# A nanobody against a MafI family immunity protein

The target is a MafI family immunity protein from Actinomycetes.

Target sequence: MDAVEYTAEIKELLEESLISTPSVAVDVRDLLVAGEFSLAFDTMCSWIYEDELPISSDFYERLVRLSEDLGSHDLITLMHELVTG

Starting nanobody, numbered sequentially along the chain: QVQLVESGGGLVQAGGSLRLSCAASGSISSKNEWGWYRQAPGKQRELVATIFGIGIISYADSVKGRFTISRDNAKNTVYLQMNSLKPEDTAVYYCRHMEREGGTAEEYWGQGTQVTVSS

Predicted structure:
Amino acid sequence: MDAVEYTAEIKELLEESLISTPSVAVDVRDLLVAGEFSLAFDTMCSWIYEDELPISSDFYERLVRLSEDLGSHDLITLMHELVTG
Amino acid sequence: QVQLVESGGGLVQAGGSLRLSCAASGSISSKNEWGWYRQAPGKQRELVATIFGIGIISYADSVKGRFTISRDNAKNTVYLQMNSLKPEDTAVYYCRHMEREGGTAEEYWGQGTQVTVSS
């Protein structure tokens, strides 16, 4: 996956998420512009997990696929508990 | 209001180590993010490391394996242990604290501490 693909996928996940804090969304987008895809991914996922925001099974599968490239396997495993549906 | 004070910067030879501290005054919510940022002359400020209220930690690729972020909740203090320092790590390092309280996010920045790594 290249930089354009990481940016597009993480932006889609951010928009679909229940993250409602504008500064978190801005932080994630700024990290994507800076080319810090692992940090952007971790920031988004960490706020989802810390706020205990529900996610769909499709959302979760997309996180798992990104983690294969971007890391954070332990966090993504923990986030399975947020899946509803 | 939260006030942040960084300390621990200085001049060090390449390959050396420094430990930065950032102490917060006032009350801190349980849902939070601490971050260390840095800004070199003529460059944009960049995120280096983060730690969340629940203990999740993340690093920029350029510092992985060399820098360690940690926290002491009893002292409301976050640390950045910087090992194997390189001249490209030279920057002003800033502590940032972001937290939610009452449904709004509040952001706080320290004054910065200079780190200079000579070759």
């Amino acid at each position: 996956m290249d930089a354009v693909e990481y940016t597009a996928e993480i932006k889609e996940l951010l928009e679909e998420s229940l993250i409602s804090t504008p500064s978190v969304a801005v932080d994630v987008r700024d990290l994507l512009v800076a080319g810090e895809f692992s940090l952007a991914f971790d920031t988004m996922c960490s706020w989802i997990y810390e706020d205990e925001l529900p996610i769909s099974s499709d959302f979760y599968e997309r996180l798992v696929r990104l983690s294969e490239d971007l890391g954070s396997h332990d966090l993504i495993t923990l986030m399975h508990e947020l899946v509803t549906g | 209001q939260v006030q942040l004070v960084e300390s621990g910067g200085g001049l060090v030879q390449a390959g050396g180590s420094l430990r930065l501290s950032c102490a917060a005054s006032g009350s801190i919510s349980s849902k939070n993010e601490w971050g260390w940022y840095r800004q070199a002359p003529g460059k944009q400020r960049e995120l280096v490391a983060t730690i969340f209220g629940i203990g999740i930690i993340s690093y920029a690729d350029s510092v992985k394996g060399r820098f360690t972020i940690s926290r002491d909740n009893a002292k409301n203090t976050v640390y950045l242990q910087m090992n194997s320092l390189k001249p490209e790590d030279t920057a002003v390092y800033y502590c940032r604290h972001m937290e939610r309280e009452g449904g709004t996010a509040e952001e706080y920045w320290g004054q910065g501490t200079q780190v200079t790594v000579s070759s």

All structures and binding effects here are computed rather than measured, and may be mistaken.

## Around the target's Glu50 and Trp47

Problem: The binder's Ile54, in CDR2, packs against the target's Tyr49 and Glu50, with a backbone hydrogen bond to Glu50. Is the I54V mutant predicted to bind worse than the starting design, our reference?

Solution: No, they are comparable, and the reference stays. Valine keeps the same contacts, so isoleucine's extra carbon seems to matter little.

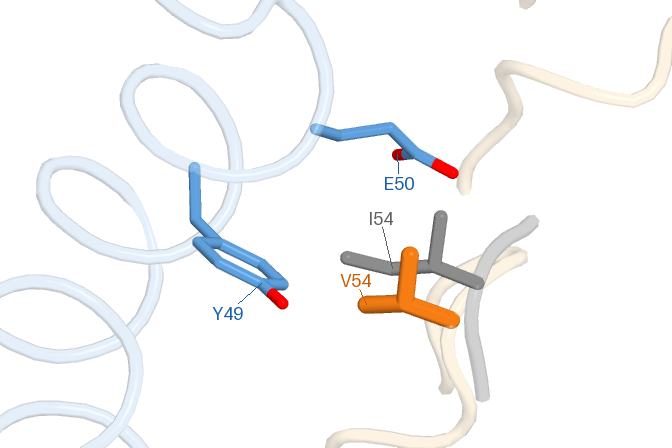
I54V beside the target's Tyr49 and Glu50, with the old side chain gray, the new one orange and target residues blue. Throughout, dashed lines are the polar contacts of just the one model drawn; the text counts only contacts that most of the models share.

Problem: The binder's Met98, in CDR3, rests against the target's Trp47. Which direction does predicted binding move with M98F?

Solution: Upward, and this mutant becomes the reference. Phenylalanine keeps the contact and also reaches the target's Ser23 and Val24, probably because its broad ring covers more surface.

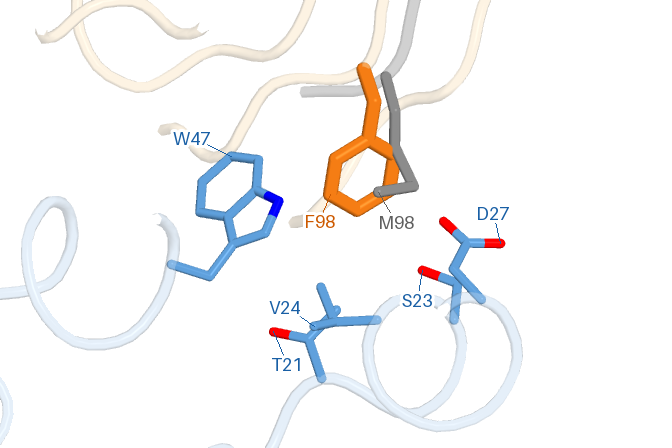
M98F with the target's Ser23, Val24 and Trp47.

Problem: The binder's Lys31 (CDR1) packs against the target's Glu50, to which binder Gly53 makes a backbone hydrogen bond. Its Arg100 (CDR3) touches the target's Trp47, hydrogen-bonds to Thr21 and forms a salt bridge with Asp51. What verdict would you give K31R, G53Y and R100Q together?

Solution: Strongly unfavourable; predicted binding falls sharply, and the reference stays. No reliable complex emerges. Tyrosine might crowd the space glycine leaves, but the three effects cannot be separated.

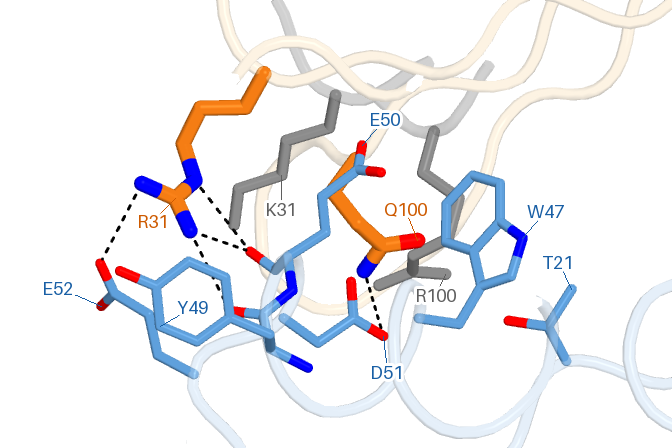
R100Q and K31R near the target's Trp47, Glu50 and Asp51.

## CDR3 and the edges of the site

Problem: The binder's Ala105, in CDR3, grazes the target's Thr21. Does A105S represent an improvement in predicted binding?

Solution: Yes, and it is carried forward. Serine brushes the target's Thr21 and Ser23, while binder Lys31 loses its packing against Glu50. A hydroxyl may suit these polar neighbours, though such light contacts explain little.

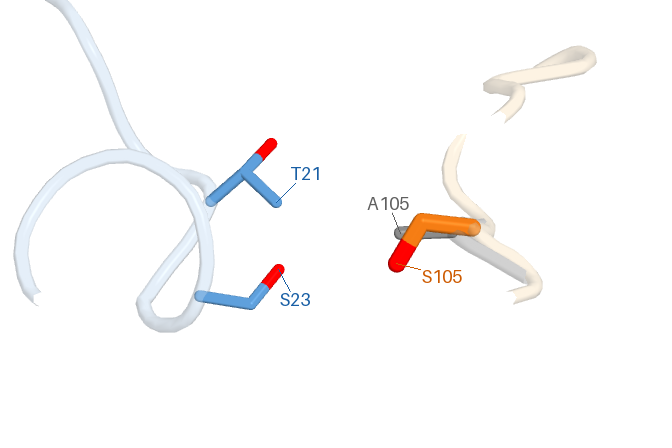
A105S beside the target's Thr21 and Ser23.

Problem: The binder's Ile56 (CDR2) touches the target's Leu75, its Arg100 engages the target's Thr21, Trp47 and Asp51, and its Thr104 (CDR3) has no lasting contact. Is the interaction likely to be reinforced by I56Y, R100A and T104L?

Solution: Yes, it is predicted to be reinforced, and all three are kept. Tyr56 spans the target's Asp42, Ser72 and Leu75, hydrogen-bonding to Ser72. Ala100 touches the target's Thr21 and Trp47 without arginine's polar bonds, and Leu104 makes no consistent contact.

Elsewhere, binder Lys31 regains the target's Glu50, while binder Ile54 gains the target's Ser46 but loses its backbone bond. Tyrosine's reach could explain the gain, but no mutant isolates it.

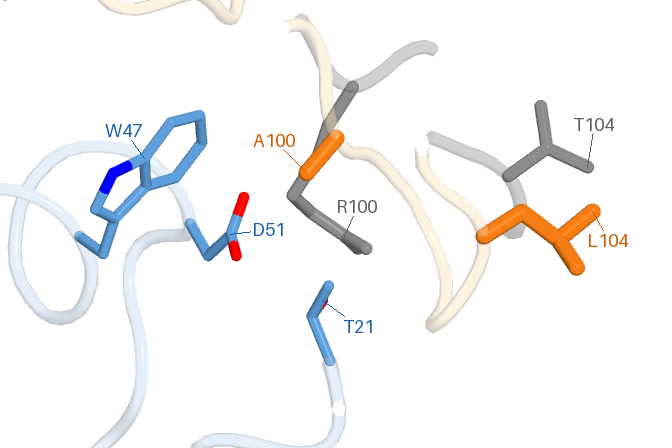
R100A and T104L with the target's Thr21, Trp47 and Asp51.

Problem: The binder's Phe98 lies against the target's Ser23, Val24 and Trp47. Is the F98V mutant predicted to bind worse than the reference?

Solution: Yes, far worse, and it is dropped. It cannot be placed reliably on the target. Valine is probably too short to fill the space that phenylalanine occupies.

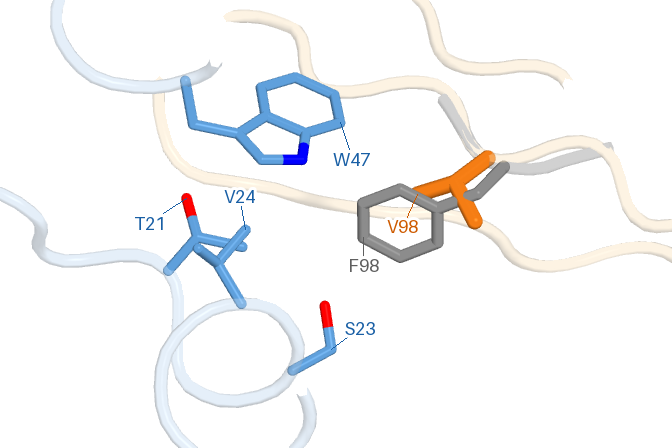
F98V with the target's Ser23, Val24 and Trp47.

## CDR1 and CDR2 along the target's helical face

Problem: The binder's Lys31 touches the target's Glu50 and now forms a salt bridge with Asp51. In CDR2, binder Thr50 skims the target's Leu39, and binder Phe52 packs against the target's Asp42, Thr43 and Ser46. Which direction does predicted binding move with K31T, T50L and F52W?

Solution: Steeply downward, so none is kept. The binding arrangement becomes uncertain. Losing the positive charge or enlarging the ring could each contribute.

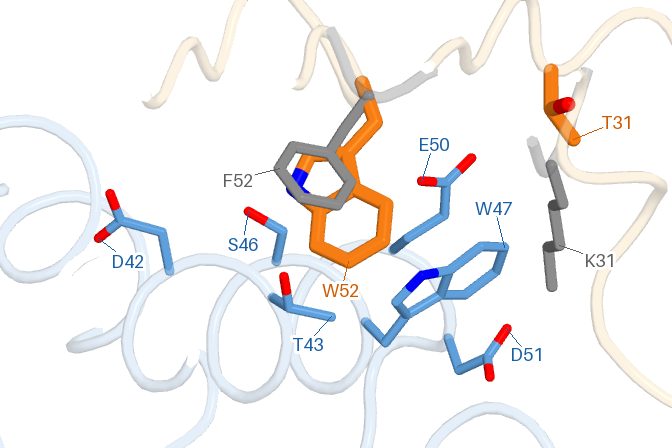
F52W and K31T laid onto the reference pose, near the target's Thr43, Ser46, Glu50 and Asp51.

Problem: The binder's Asn32 (CDR1) makes a backbone hydrogen bond to the target's Glu50, and its Tyr59 (CDR2) lightly touches the target's Leu39. What verdict would you give N32R with Y59F?

Solution: Strongly unfavourable; predicted binding drops far, and the reference stays. Arg32 packs against the target's Trp47 and forms salt bridges with Glu50 and Asp51. Phe59 still grazes the target's Leu39, and binder Ile54 recovers its backbone bond.

However, binder Lys31 loses both acidic partners, and binder Glu33 loses its packing on the target's Trp47. Arginine may merely displace useful neighbours, although Y59F could share the blame.

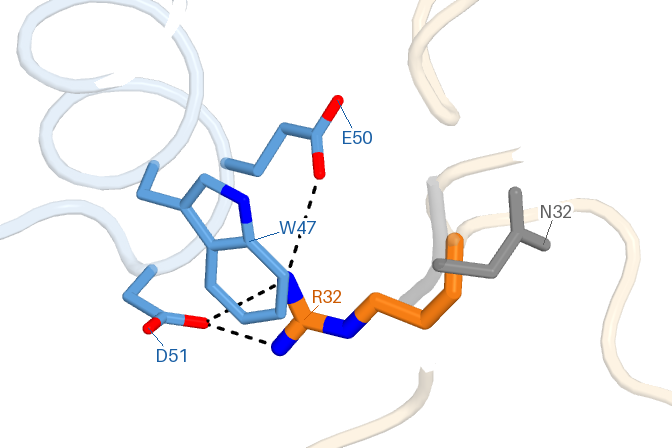
N32R with the target's Trp47, Glu50 and Asp51.

Problem: The binder's Phe52 contacts the target's Asp42, Thr43 and Ser46, and its Ile54 the target's Ser46, Tyr49 and Glu50. Its Arg96 (CDR3) forms a salt bridge with the target's Asp27. Do F52D, I54L and R96N improve predicted binding?

Solution: No, they bring a large regression and are discarded. No dependable complex is found. Adding an acid and removing a base plausibly suits this acidic surface poorly, though no single mutation can be blamed.

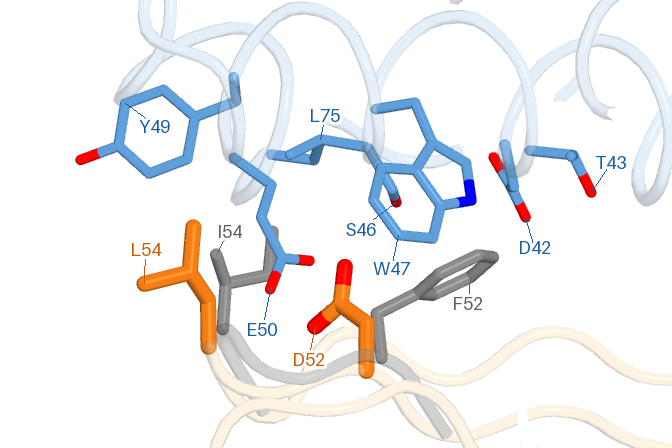
I54L and F52D laid onto the reference pose, near the target's Asp42, Ser46, Tyr49 and Glu50.

Problem: The binder's Trp34 (CDR1) has no regular target contact, and its Gly53 only brushes the target's Glu50. Is the interaction likely to be reinforced by W34T and G53S?

Solution: Yes, by prediction, and both join the reference. Ser53 hydrogen-bonds to the target's Glu50, while Thr34 makes no stable contact. Binder Ile54 regains its backbone bond to that glutamate as binder Asn32 loses its own. A small hydroxyl suits a carboxylate, but W34T could also help indirectly.

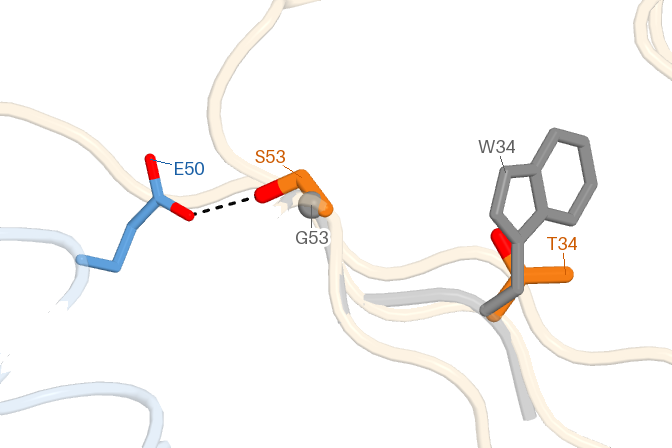
G53S and W34T with the target's Glu50.

Problem: The binder's Phe52 now sits against the target's Thr43, Ser46 and Trp47. Is the F52Q mutant predicted to bind worse than the reference?

Solution: Yes, much worse, and phenylalanine stays. The mutant has no trustworthy placement. A flexible polar side chain probably cannot replace the ring's snug fit against the helix.

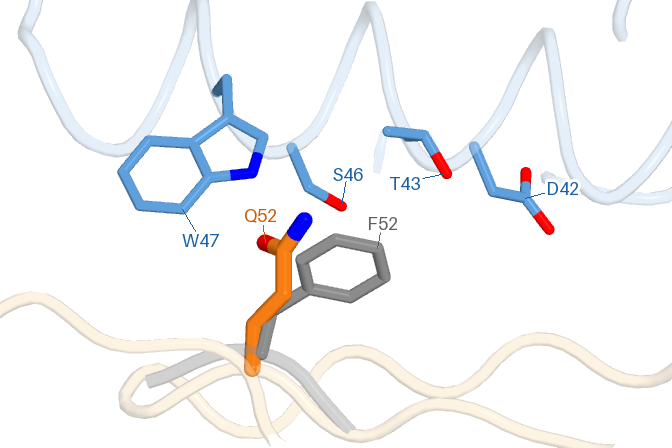
F52Q laid onto the reference pose, with the target's Thr43, Ser46 and Trp47.

Problem: The binder's Glu33 (CDR1) packs against and hydrogen-bonds to the target's Trp47, but lies near the like-charged Asp27. Which direction does predicted binding move with E33I?

Solution: Far downward, and the mutation is dropped. The binder adopts a different pose, with Ile33 against the target's Ser46, Trp47 and Glu50. The lost hydrogen bond may have oriented the binder, outweighing any repulsion.

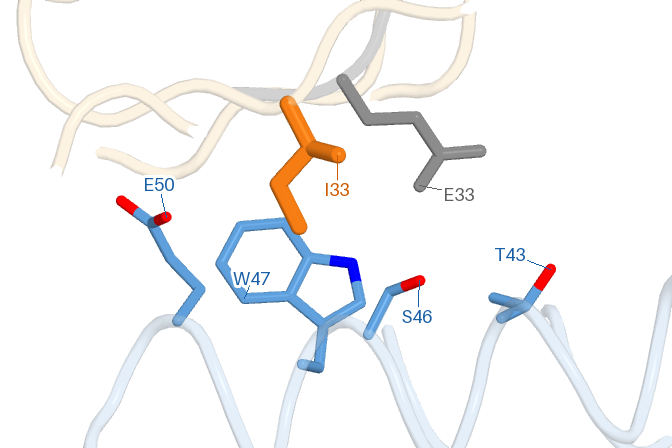
E33I with the target's Ser46, Trp47 and Glu50.

Problem: The binder's Lys31 engages the target's Glu50 and Asp51, its Asn32 skims the target's Trp47, and its Phe52 covers the target's Thr43, Ser46 and Trp47. What verdict would you give K31R, N32I and F52T?

Solution: Strongly unfavourable; predicted binding plunges, and none is kept. The complex cannot be modelled with confidence. Losing the ring is a plausible cause, given F52Q, but the other mutations may contribute.

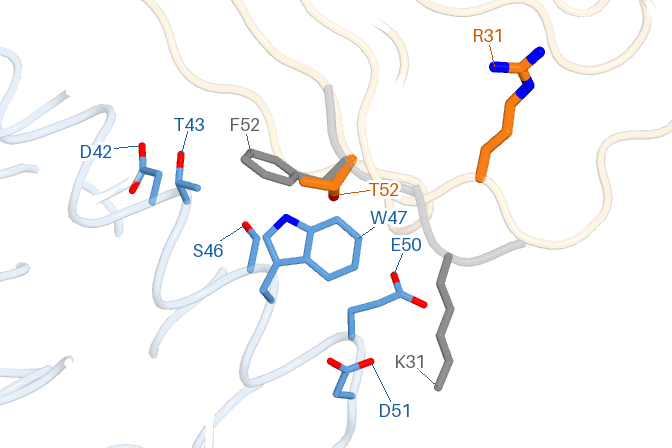
K31R and F52T laid onto the reference pose, near the target's Thr43, Trp47, Glu50 and Asp51.

## The flanks of the helical face

Problem: The binder's Ile54 touches the target's Ser46, Tyr49 and Glu50, with a backbone bond to Glu50. Does I54P represent an improvement in predicted binding?

Solution: No, it is a large regression and is set aside. No convincing pose results. Unlike valine, proline lacks a backbone NH and restricts the loop, which likely disrupts the contact with the target's Glu50.

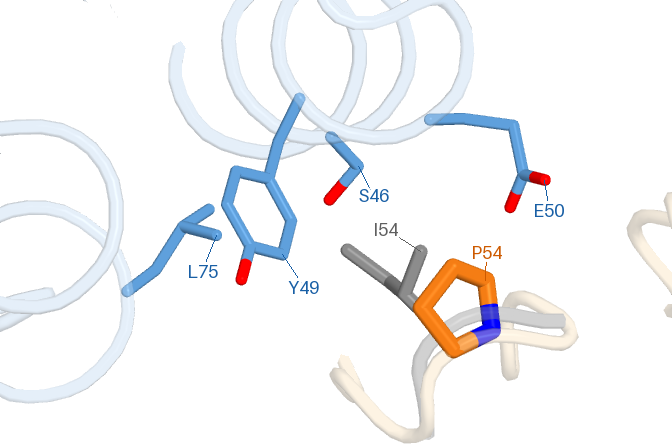
I54P laid onto the reference pose, beside the target's Ser46, Tyr49 and Glu50.

Problem: The binder's Asn32 makes only glancing contact with the target's Trp47. Is the interaction likely to be reinforced by N32E?

Solution: No, it is predicted to be undermined, and asparagine stays. Glu32 keeps the light contact, but binder Phe52 loses the target's Trp47 and binder Ile54 loses its backbone bond. Negative charge near the target's Glu50 and Asp51 may unsettle the loops.

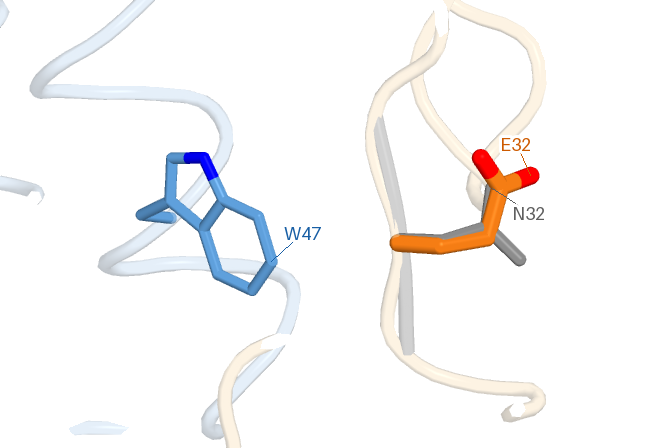
N32E beside the target's Trp47.

Problem: The binder's Ser58 (CDR2) touches and hydrogen-bonds to the target's Asp42. Is the S58L mutant predicted to bind worse than the reference?

Solution: Yes, far worse, so serine stays. Leucine contacts the target's Asp42 and Thr43 without the hydrogen bond. Binder Leu47, Phe52 and Ile54 lose the target's Leu31, Thr43 and Ser46, respectively. Binder Asn32 regains its backbone bond, but binder Glu107 nears the target's like-charged Asp27. The extra bulk probably shifts the whole interface.

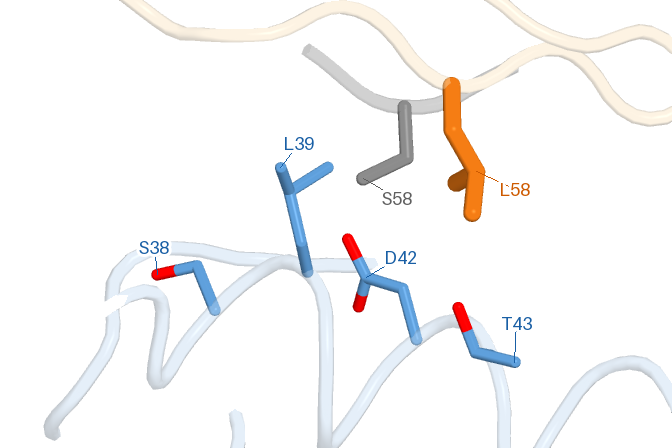
S58L with the target's Asp42 and Thr43.

## The whole interface

The best design carries W34T, G53S, I56Y, M98F, R100A, T104L and A105S. It is predicted to bind far better than the start, with a confidently modelled interface.

Final sequence: QVQLVESGGGLVQAGGSLRLSCAASGSISSKNETGWYRQAPGKQRELVATIFSIGYISYADSVKGRFTISRDNAKNTVYLQMNSLKPEDTAVYYCRHFEAEGGLSEEYWGQGTQVTVSS

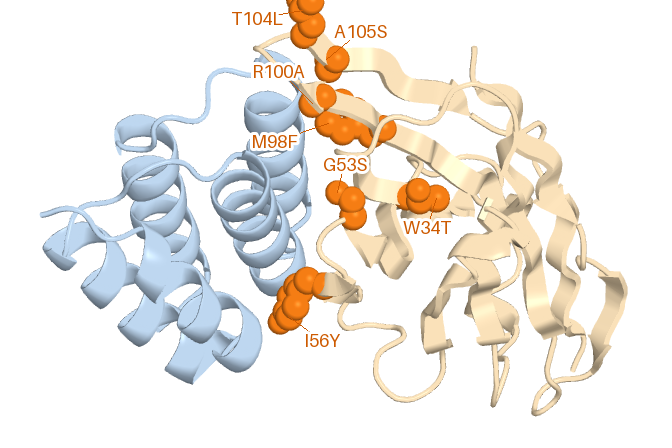
The final complex, with the target pale blue, the binder pale orange and side chains that differ from the start as orange spheres.

The predictions favor phenylalanine at binder positions 52 and 98, both against the target's Trp47. Further packing comes from isoleucine or valine at 54, tyrosine at 56 and the framework's Leu47, which meets the target's Leu31 and Leu39.

Small hydroxyls suit the polar contacts, with binder Ser53, Ser58 and Ser105 hydrogen-bonding to the target's Glu50, Asp42 and Ser23. Binder Lys31 and Arg96 pair with the target's Asp51 and Asp27, while binder Glu33 bonds to the target's Trp47.

The predictions argue against small or polar replacements for the two phenylalanines, and against proline at binder position 54, isoleucine at 33 and leucine at 58. They also disfavor charge at 32, though arginine was tried there only alongside another mutation.